# An antibody Fv against a DUF2218 domain-containing protein

The starting design is an antibody Fv that meets its target, a DUF2218 domain-containing protein from Roseobacteraceae, mainly through the heavy chain. Every structure and effect on binding described here is a prediction model's best guess, and none has been measured.

Target sequence: MQLHSTFSTQRGGRYLSALCHHFGRKVEAWCDADTGWVTFPFGRCDLKQDVSGLRLVISATSQADLDRVVQVVTSHLERFAFLEHPELEWNHPAETSPSAMSEPTPHH

Starting design: VH: QVQLQQSGPELVKPGASVKISCKASGYTFTDYLMNWVKQRPGQGLEWIGRILPQDGFTNYSEKFKGKATLTADKSSSTAYMHLSSLTSVDSAVYFCARERLNLDRDDPMDYWGQGTSVTVSS VL: DILLTQSPAILSVSPGERVSLSCRASQSVSRGLHWYQQRTNGSPRPLIKYATESVSGIPSRFSGSGSGTDFTLNINSVESEDIADYFCQQVYDLPLTFGAGTKLELK

Folding the sequences together gives this model.
Amino acid sequence: MQLHSTFSTQRGGRYLSALCHHFGRKVEAWCDADTGWVTFPFGRCDLKQDVSGLRLVISATSQADLDRVVQVVTSHLERFAFLEHPELEWNHPAETSPSAMSEPTPHH
Amino acid sequence: QVQLQQSGPELVKPGASVKISCKASGYTFTDYLMNWVKQRPGQGLEWIGRILPQDGFTNYSEKFKGKATLTADKSSSTAYMHLSSLTSVDSAVYFCARERLNLDRDDPMDYWGQGTSVTVSS
Amino acid sequence: DILLTQSPAILSVSPGERVSLSCRASQSVSRGLHWYQQRTNGSPRPLIKYATESVSGIPSRFSGSGSGTDFTLNINSVESEDIADYFCQQVYDLPLTFGAGTKLELK
């Protein structure tokens, strides 16, 4: 199960790094300048940033766990981006294959 | 009721290794971090590291890298700490201690095992 | 590493006295500081979390104050069961670190 969200910002790299480093204190996470990921016990968040902003892809095996990832990622992005007042919308990729969209690349 | 049961006392010679176990019960083992803490008389408490049993992710204090290795067995709800190349400074009581996985802040270690005494003698 | 300095090292008190235990951090830890009690031959247990928040099931005579670098654990009226070692812990930065403790004893 997956949901996608995009946050338009000129600070996408800053938020990508902040999210990955924050969660990486307790769970496995990784990032470089443009991509990253975080693995939770209940799901995963893949991140990609460019000049237009920050793209987030979350995944989980149940609706309850998917909701947990949404809550965790949204609340932390809202804190890191406090002055920009992010309003995230989470959408299903129902009509688009993950391989046809810009999925975050695996880390190395 | 949450319980952490550690393995018994160890008396070993310098250069040996030990593996201490910490069996968890009364909660979902894979949802919590497991910390390991060293206590020497008069030295207080030293954080060794922690493991997330769900996937084996670990953090170590730099002082204990190469000395301690943390593992967990999800099927038996048991965390382990392996201590290598023991010397007299490794003689201490070692605790396992549970930490709620709080992704906002670091919660306190709320339940502790009874401690495992390790004595390194020549 | 963030150093936590606890004082005094040993505190002798009579039952019913109010006591204050100090913990000073080498740099700001904001409110990322916990207090633990360890009785003789026992395991530590948390008393106060995040500098000032009560842990469930802990007697109300225990309270905490402070932020940044200076922290205090208060025991409003010491009871004989409070005889123990008391440790502060910072959780602001890795590695997690503890103070050396204050030993509370009865006169």

Numbering runs sequentially along each chain, without an antibody numbering scheme. In CDR-H3, heavy L103 sits among target F23, F40, F42 and V72, while heavy D106 forms salt bridges with target R25 and K26. Heavy L52, F57 and L101 gather around target V27, and light V91 and D93 reach target R25. Each round is compared with the parent sequence, the best design so far.

## Round 1: heavy 106

Changing D to M at heavy position 106 is predicted to be harmful. Methionine lies against target R25 and K26 but cannot make the aspartate's salt bridges. Packing seems a poor substitute for a negative charge beside these basic residues.

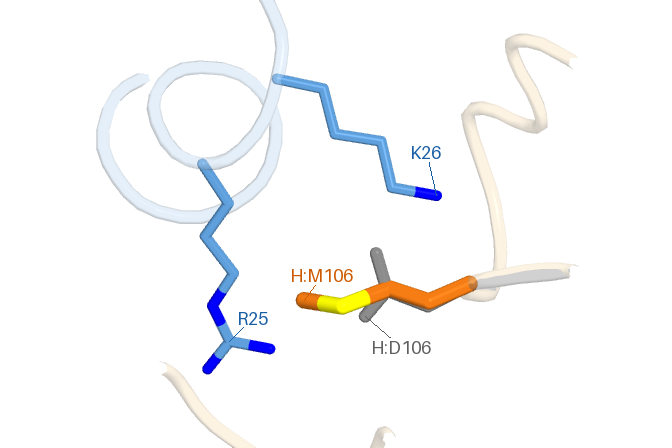
Heavy D to M at position 106 beside target R25 and K26, with the old side chain gray, the new one orange and target residues blue. In every panel, a dashed line is a polar contact in that particular model; the text counts only contacts that most of the models share.

## Round 2: heavy 101

With L to G at heavy position 101, the design ranks far lower. The leucine rests on target K26, V27 and P41, whereas the variant has no reliable placement. Glycine removes a nonpolar surface and may also loosen CDR-H3.

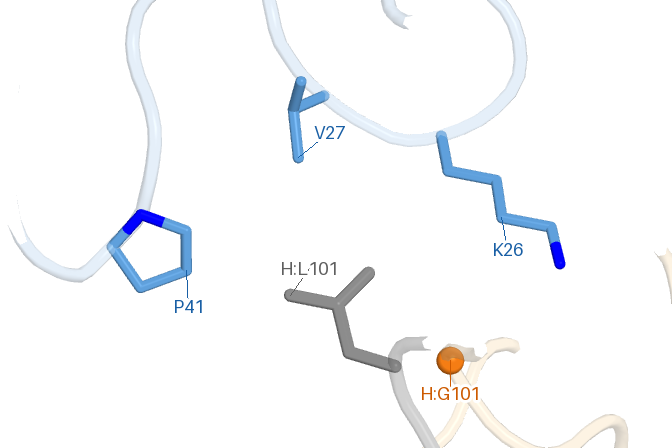
Heavy L to G at position 101, with target K26, V27 and P41.

## Round 3: heavy 52

The mutation L to Y at heavy position 52 is strongly disfavored by the calculation. Tyrosine keeps the contacts with target V27 and P41, and heavy E99 gains a salt bridge to target K26. However, heavy Q54 leaves target P41 and heavy L101 leaves target V27, suggesting that the ring crowds its neighbors.

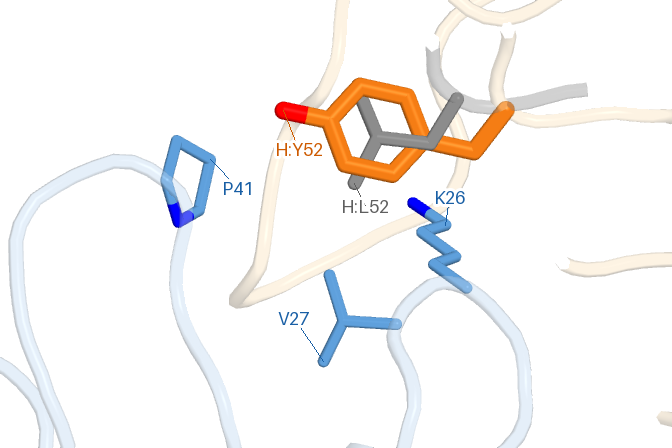
Heavy L to Y at position 52, with target K26, V27 and P41.

## Round 4: heavy 103 and light 94

Together, L to Y at heavy position 103 and L to I at light position 94 come out behind in the prediction. Tyrosine retains the leucine's contacts, and either light residue only grazes target R25, so the contacts do not explain the loss. A hydroxyl may be unwelcome in the nonpolar pocket, but neither mutation is tested alone.

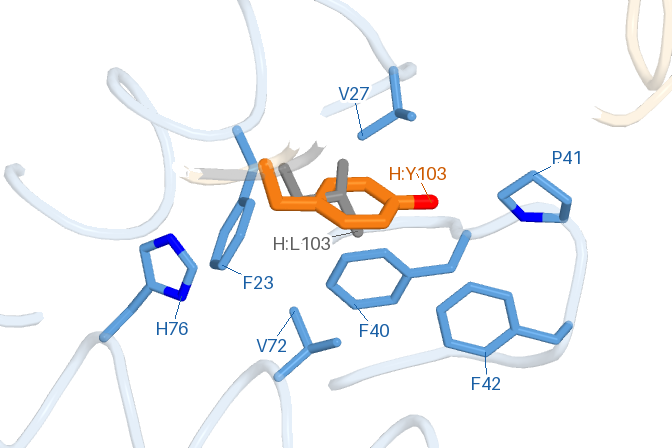
Heavy L to Y at position 103, with target F23, V27, F40, P41, F42, V72 and H76.

## Round 5: heavy 103

After L to F at heavy position 103, the design ranks higher and becomes the parent sequence. Phenylalanine keeps the backbone hydrogen bonds to target H22 and H76, still nestles among target F23, F40, F42 and V72, and now reaches target V27. A larger, wholly nonpolar ring probably fills this pocket better, even though heavy R50 and D106 stop packing against target K26.

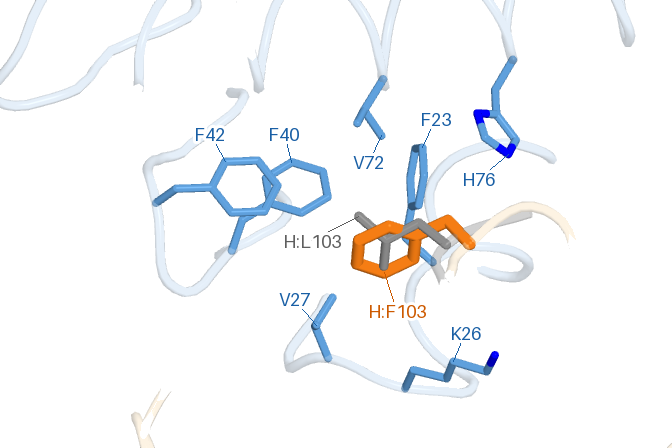
Heavy L to F at position 103, with target F23, K26, V27, F40, F42, V72 and H76.

## Round 6: heavy 101 and 105

Predicted binding is much weaker with L to N at heavy position 101 and R to F at heavy position 105. The model cannot settle on a pose. In the parent sequence, heavy L101 covers target K26, V27 and P41, and the backbone of heavy R105 hydrogen-bonds to target K26. Losing the leucine is a plausible cause, as in round 2, though either mutation could contribute.

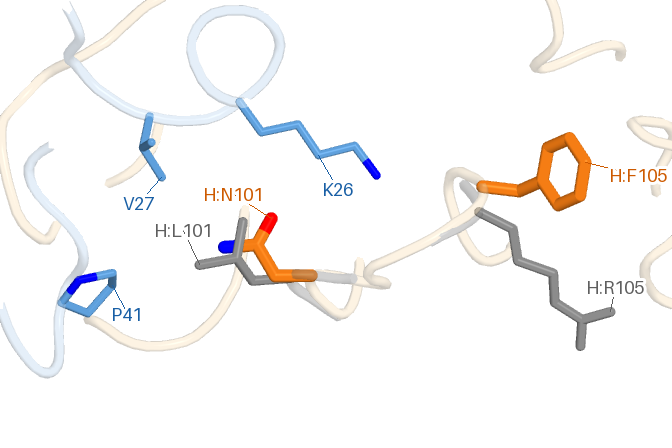
Heavy L to N at position 101 and R to F at position 105, laid onto the parent sequence's pose, with target K26, V27 and P41.

## Round 7: heavy 52 and 103

Pairing L to M at heavy position 52 with F to R at heavy position 103 ranks far lower. No dependable pose emerges. Arginine would bring a charge to the phenylalanine's nonpolar pocket, which is likely costly. The effect of methionine replacing leucine beside target V27 and P41 cannot be separated out.

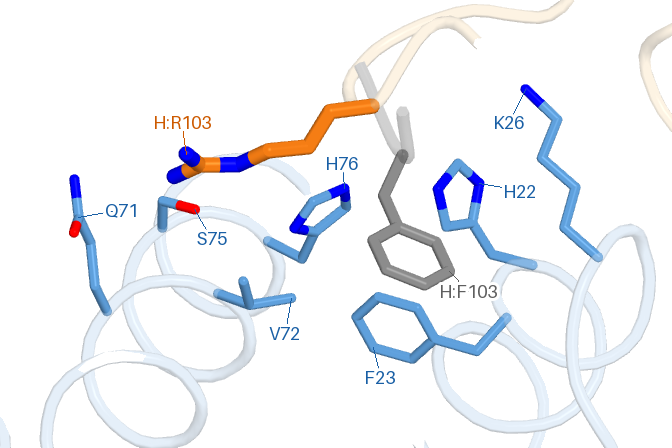
Heavy F to R at position 103, with target H22, F23, K26, Q71, V72, S75 and H76.

## Round 8: heavy 57

The change F to D at heavy position 57 is predicted to be very harmful. The ring spans target R25 through E28, while aspartate touches only target E28, a like charge. A new hydrogen bond from heavy D55 to the backbone of target E28 apparently cannot offset the lost coverage.

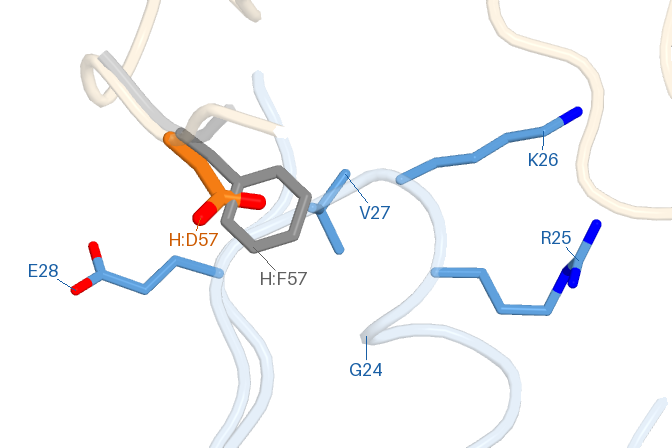
Heavy F to D at position 57, with target G24 through E28.

## Round 9: heavy 104

Swapping D to H at heavy position 104 is predicted to be harmless, ranking about level with the parent sequence, which is retained. The aspartate, by now in a salt bridge with target R79, gives way to a ring resting on target H76. That salt bridge therefore looks replaceable.

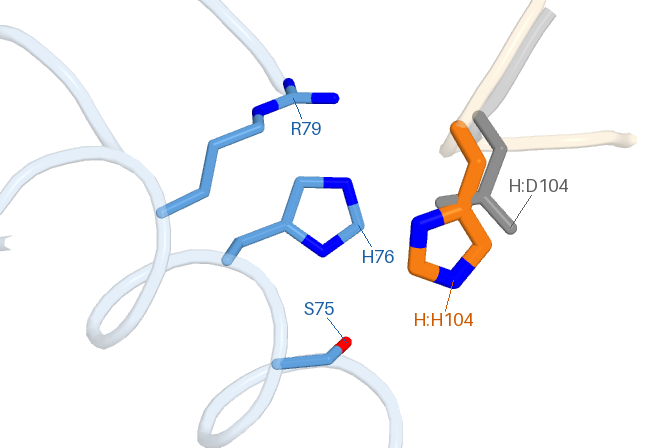
Heavy D to H at position 104, with target S75, H76 and R79.

## Round 10: heavy 57 and 59

The calculation disfavors F to V at heavy position 57 combined with N to H at heavy position 59. Valine holds target V27 and E28 but gives up target R25 and K26. Histidine takes over those contacts and hydrogen-bonds to the backbone of target G24, where asparagine only brushed target R25. This may partly compensate for the missing ring.

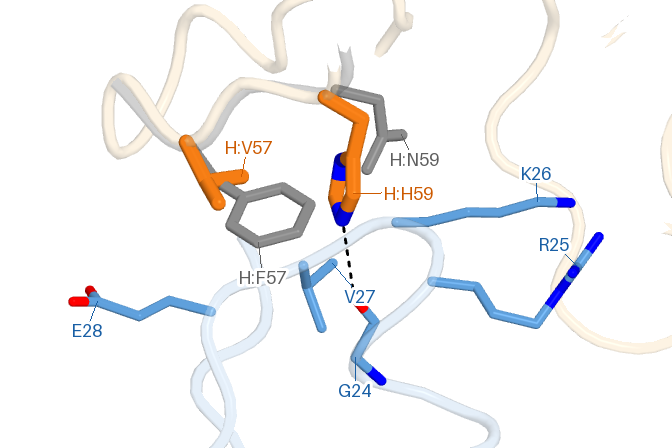
Heavy F to V at position 57 and N to H at position 59, with target G24 through E28.

## Round 11: heavy 57

With F to G at heavy position 57, predicted binding is much weaker. Glycine scarcely reaches target E28 and leaves the rest of the ring's footprint, although heavy D55 gains contact with target E28. Since no charge is added, lost packing probably explains much of round 8 too.

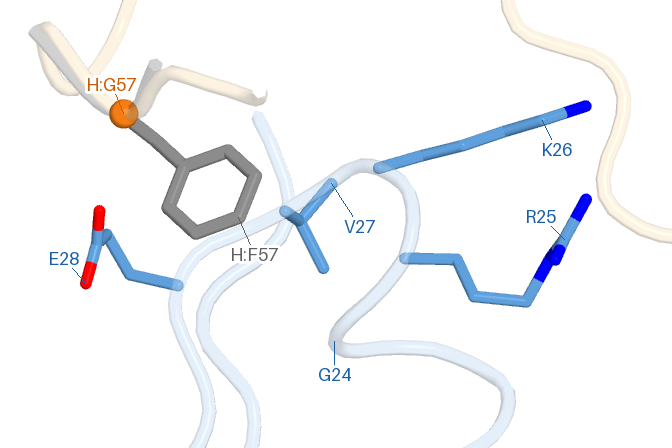
Heavy F to G at position 57, with target G24 through E28.

## Round 12: heavy 54 and 100

The combination of Q to S at heavy position 54 and R to L at heavy position 100 comes out ahead in the prediction, and both mutations enter the parent sequence. Serine touches target P41 as glutamine did, and neither residue at heavy 100 makes lasting contact with the target. The contacts leave the gain unexplained, and neither mutation can be credited alone.

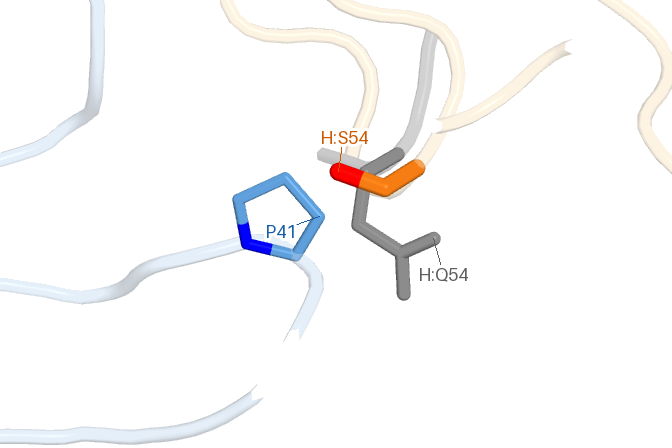
Heavy Q to S at position 54, with target P41.

## Round 13: heavy 33 and 106

Making L to Q at heavy position 33 and D to Y at heavy position 106 ranks far lower. Glutamine hardly touches target K26, which the leucine packed against. Tyrosine lies on that lysine but forfeits the salt bridges to target R25 and K26. Both losses may matter, despite a new hydrogen bond from heavy D104 to target H76.

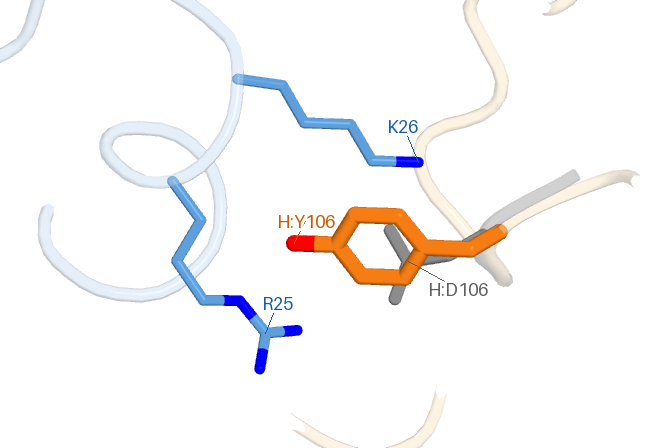
Heavy D to Y at position 106, with target R25 and K26.

## Round 14: heavy 104

The mutation D to L at heavy position 104 comes out behind in the prediction. Leucine trades the salt bridge to target R79 for packing on target H76 and R79. Since histidine was tolerated without that bridge, the position may simply prefer a polar side chain.

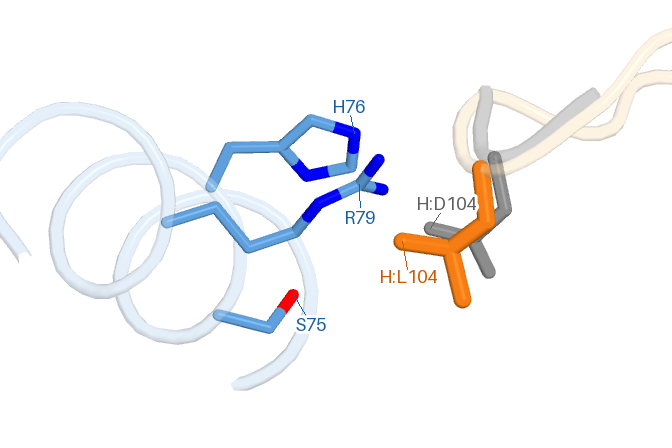
Heavy D to L at position 104, with target S75, H76 and R79.

## Round 15: heavy 103 and 104

Introducing F to D at heavy position 103 and D to Y at heavy position 104 is strongly disfavored by the calculation. The placement becomes uncertain. The pair removes both the pocket-filling ring and the partner of target R79. A carboxylate facing the nonpolar pocket is the likelier problem, though it is not tested alone.

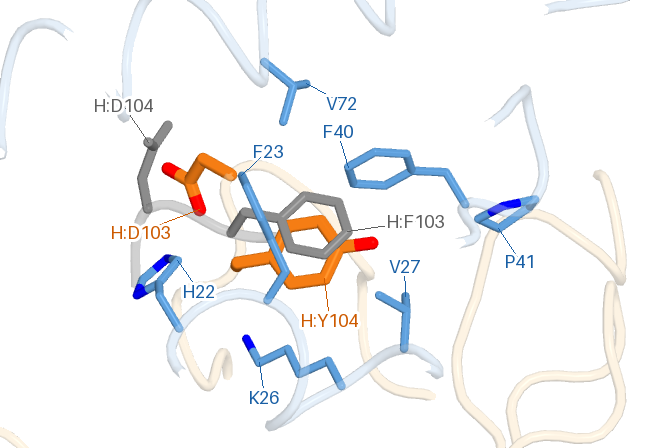
Heavy F to D at position 103 and D to Y at position 104, laid onto the parent sequence's pose, with target H22, F23, K26, V27, F40, P41 and V72.

## Round 16: heavy 57 and 99

Predicted binding is much weaker after F to L at heavy position 57 and E to N at heavy position 99. Leucine preserves the contacts with target K26, V27 and E28, but heavy L52 slips off target P41. Asparagine loses the glutamate's faint contact with target K26. These modest shifts do not fully account for the drop or show which mutation causes it.

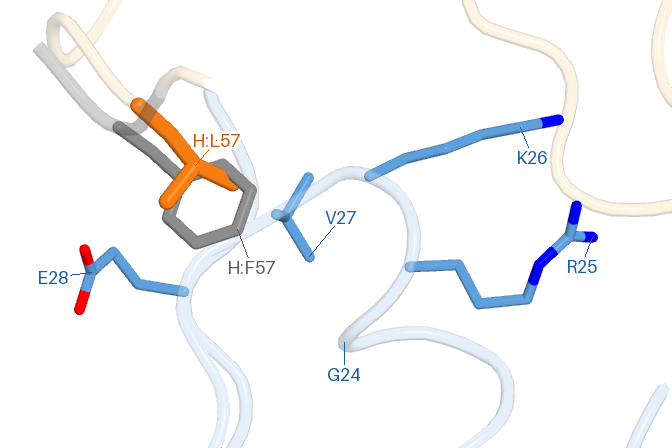
Heavy F to L at position 57, with target G24 through E28.

## The resulting design

The best design comes from round 12 and carries three heavy mutations: Q to S at position 54, R to L at position 100 and L to F at position 103. It ranks far higher than the start, with a confidently predicted interface.

Final design: VH: QVQLQQSGPELVKPGASVKISCKASGYTFTDYLMNWVKQRPGQGLEWIGRILPSDGFTNYSEKFKGKATLTADKSSSTAYMHLSSLTSVDSAVYFCARELLNFDRDDPMDYWGQGTSVTVSS VL: DILLTQSPAILSVSPGERVSLSCRASQSVSRGLHWYQQRTNGSPRPLIKYATESVSGIPSRFSGSGSGTDFTLNINSVESEDIADYFCQQVYDLPLTFGAGTKLELK

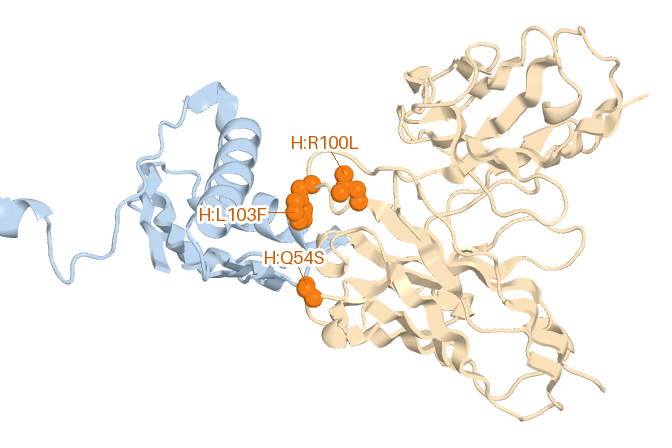
The whole final complex, with the target pale blue, the binder pale orange and side chains that differ from the start as orange spheres.

## What this target wants from a binder

The predictions favor a nonpolar aromatic ring at heavy 103, filling the pocket of target F23, V27, F40, F42 and V72. Variants with tyrosine or a charge there rank lower, though each carries a second mutation.

Around target K26, V27 and P41, they favor leucine at heavy 52 and 101, with phenylalanine at heavy 57 covering the stretch to target E28. Avoid a bulky ring at heavy 52, glycine at heavy 101, and small or acidic residues at heavy 57.

Basic target R25 and K26 are best met in the predictions by aspartate at heavy 106. Heavy 104, near target H76 and R79, accepts aspartate or histidine better than leucine. Serine at heavy 54 and leucine at heavy 100 are favored as a pair, for reasons the contacts do not reveal.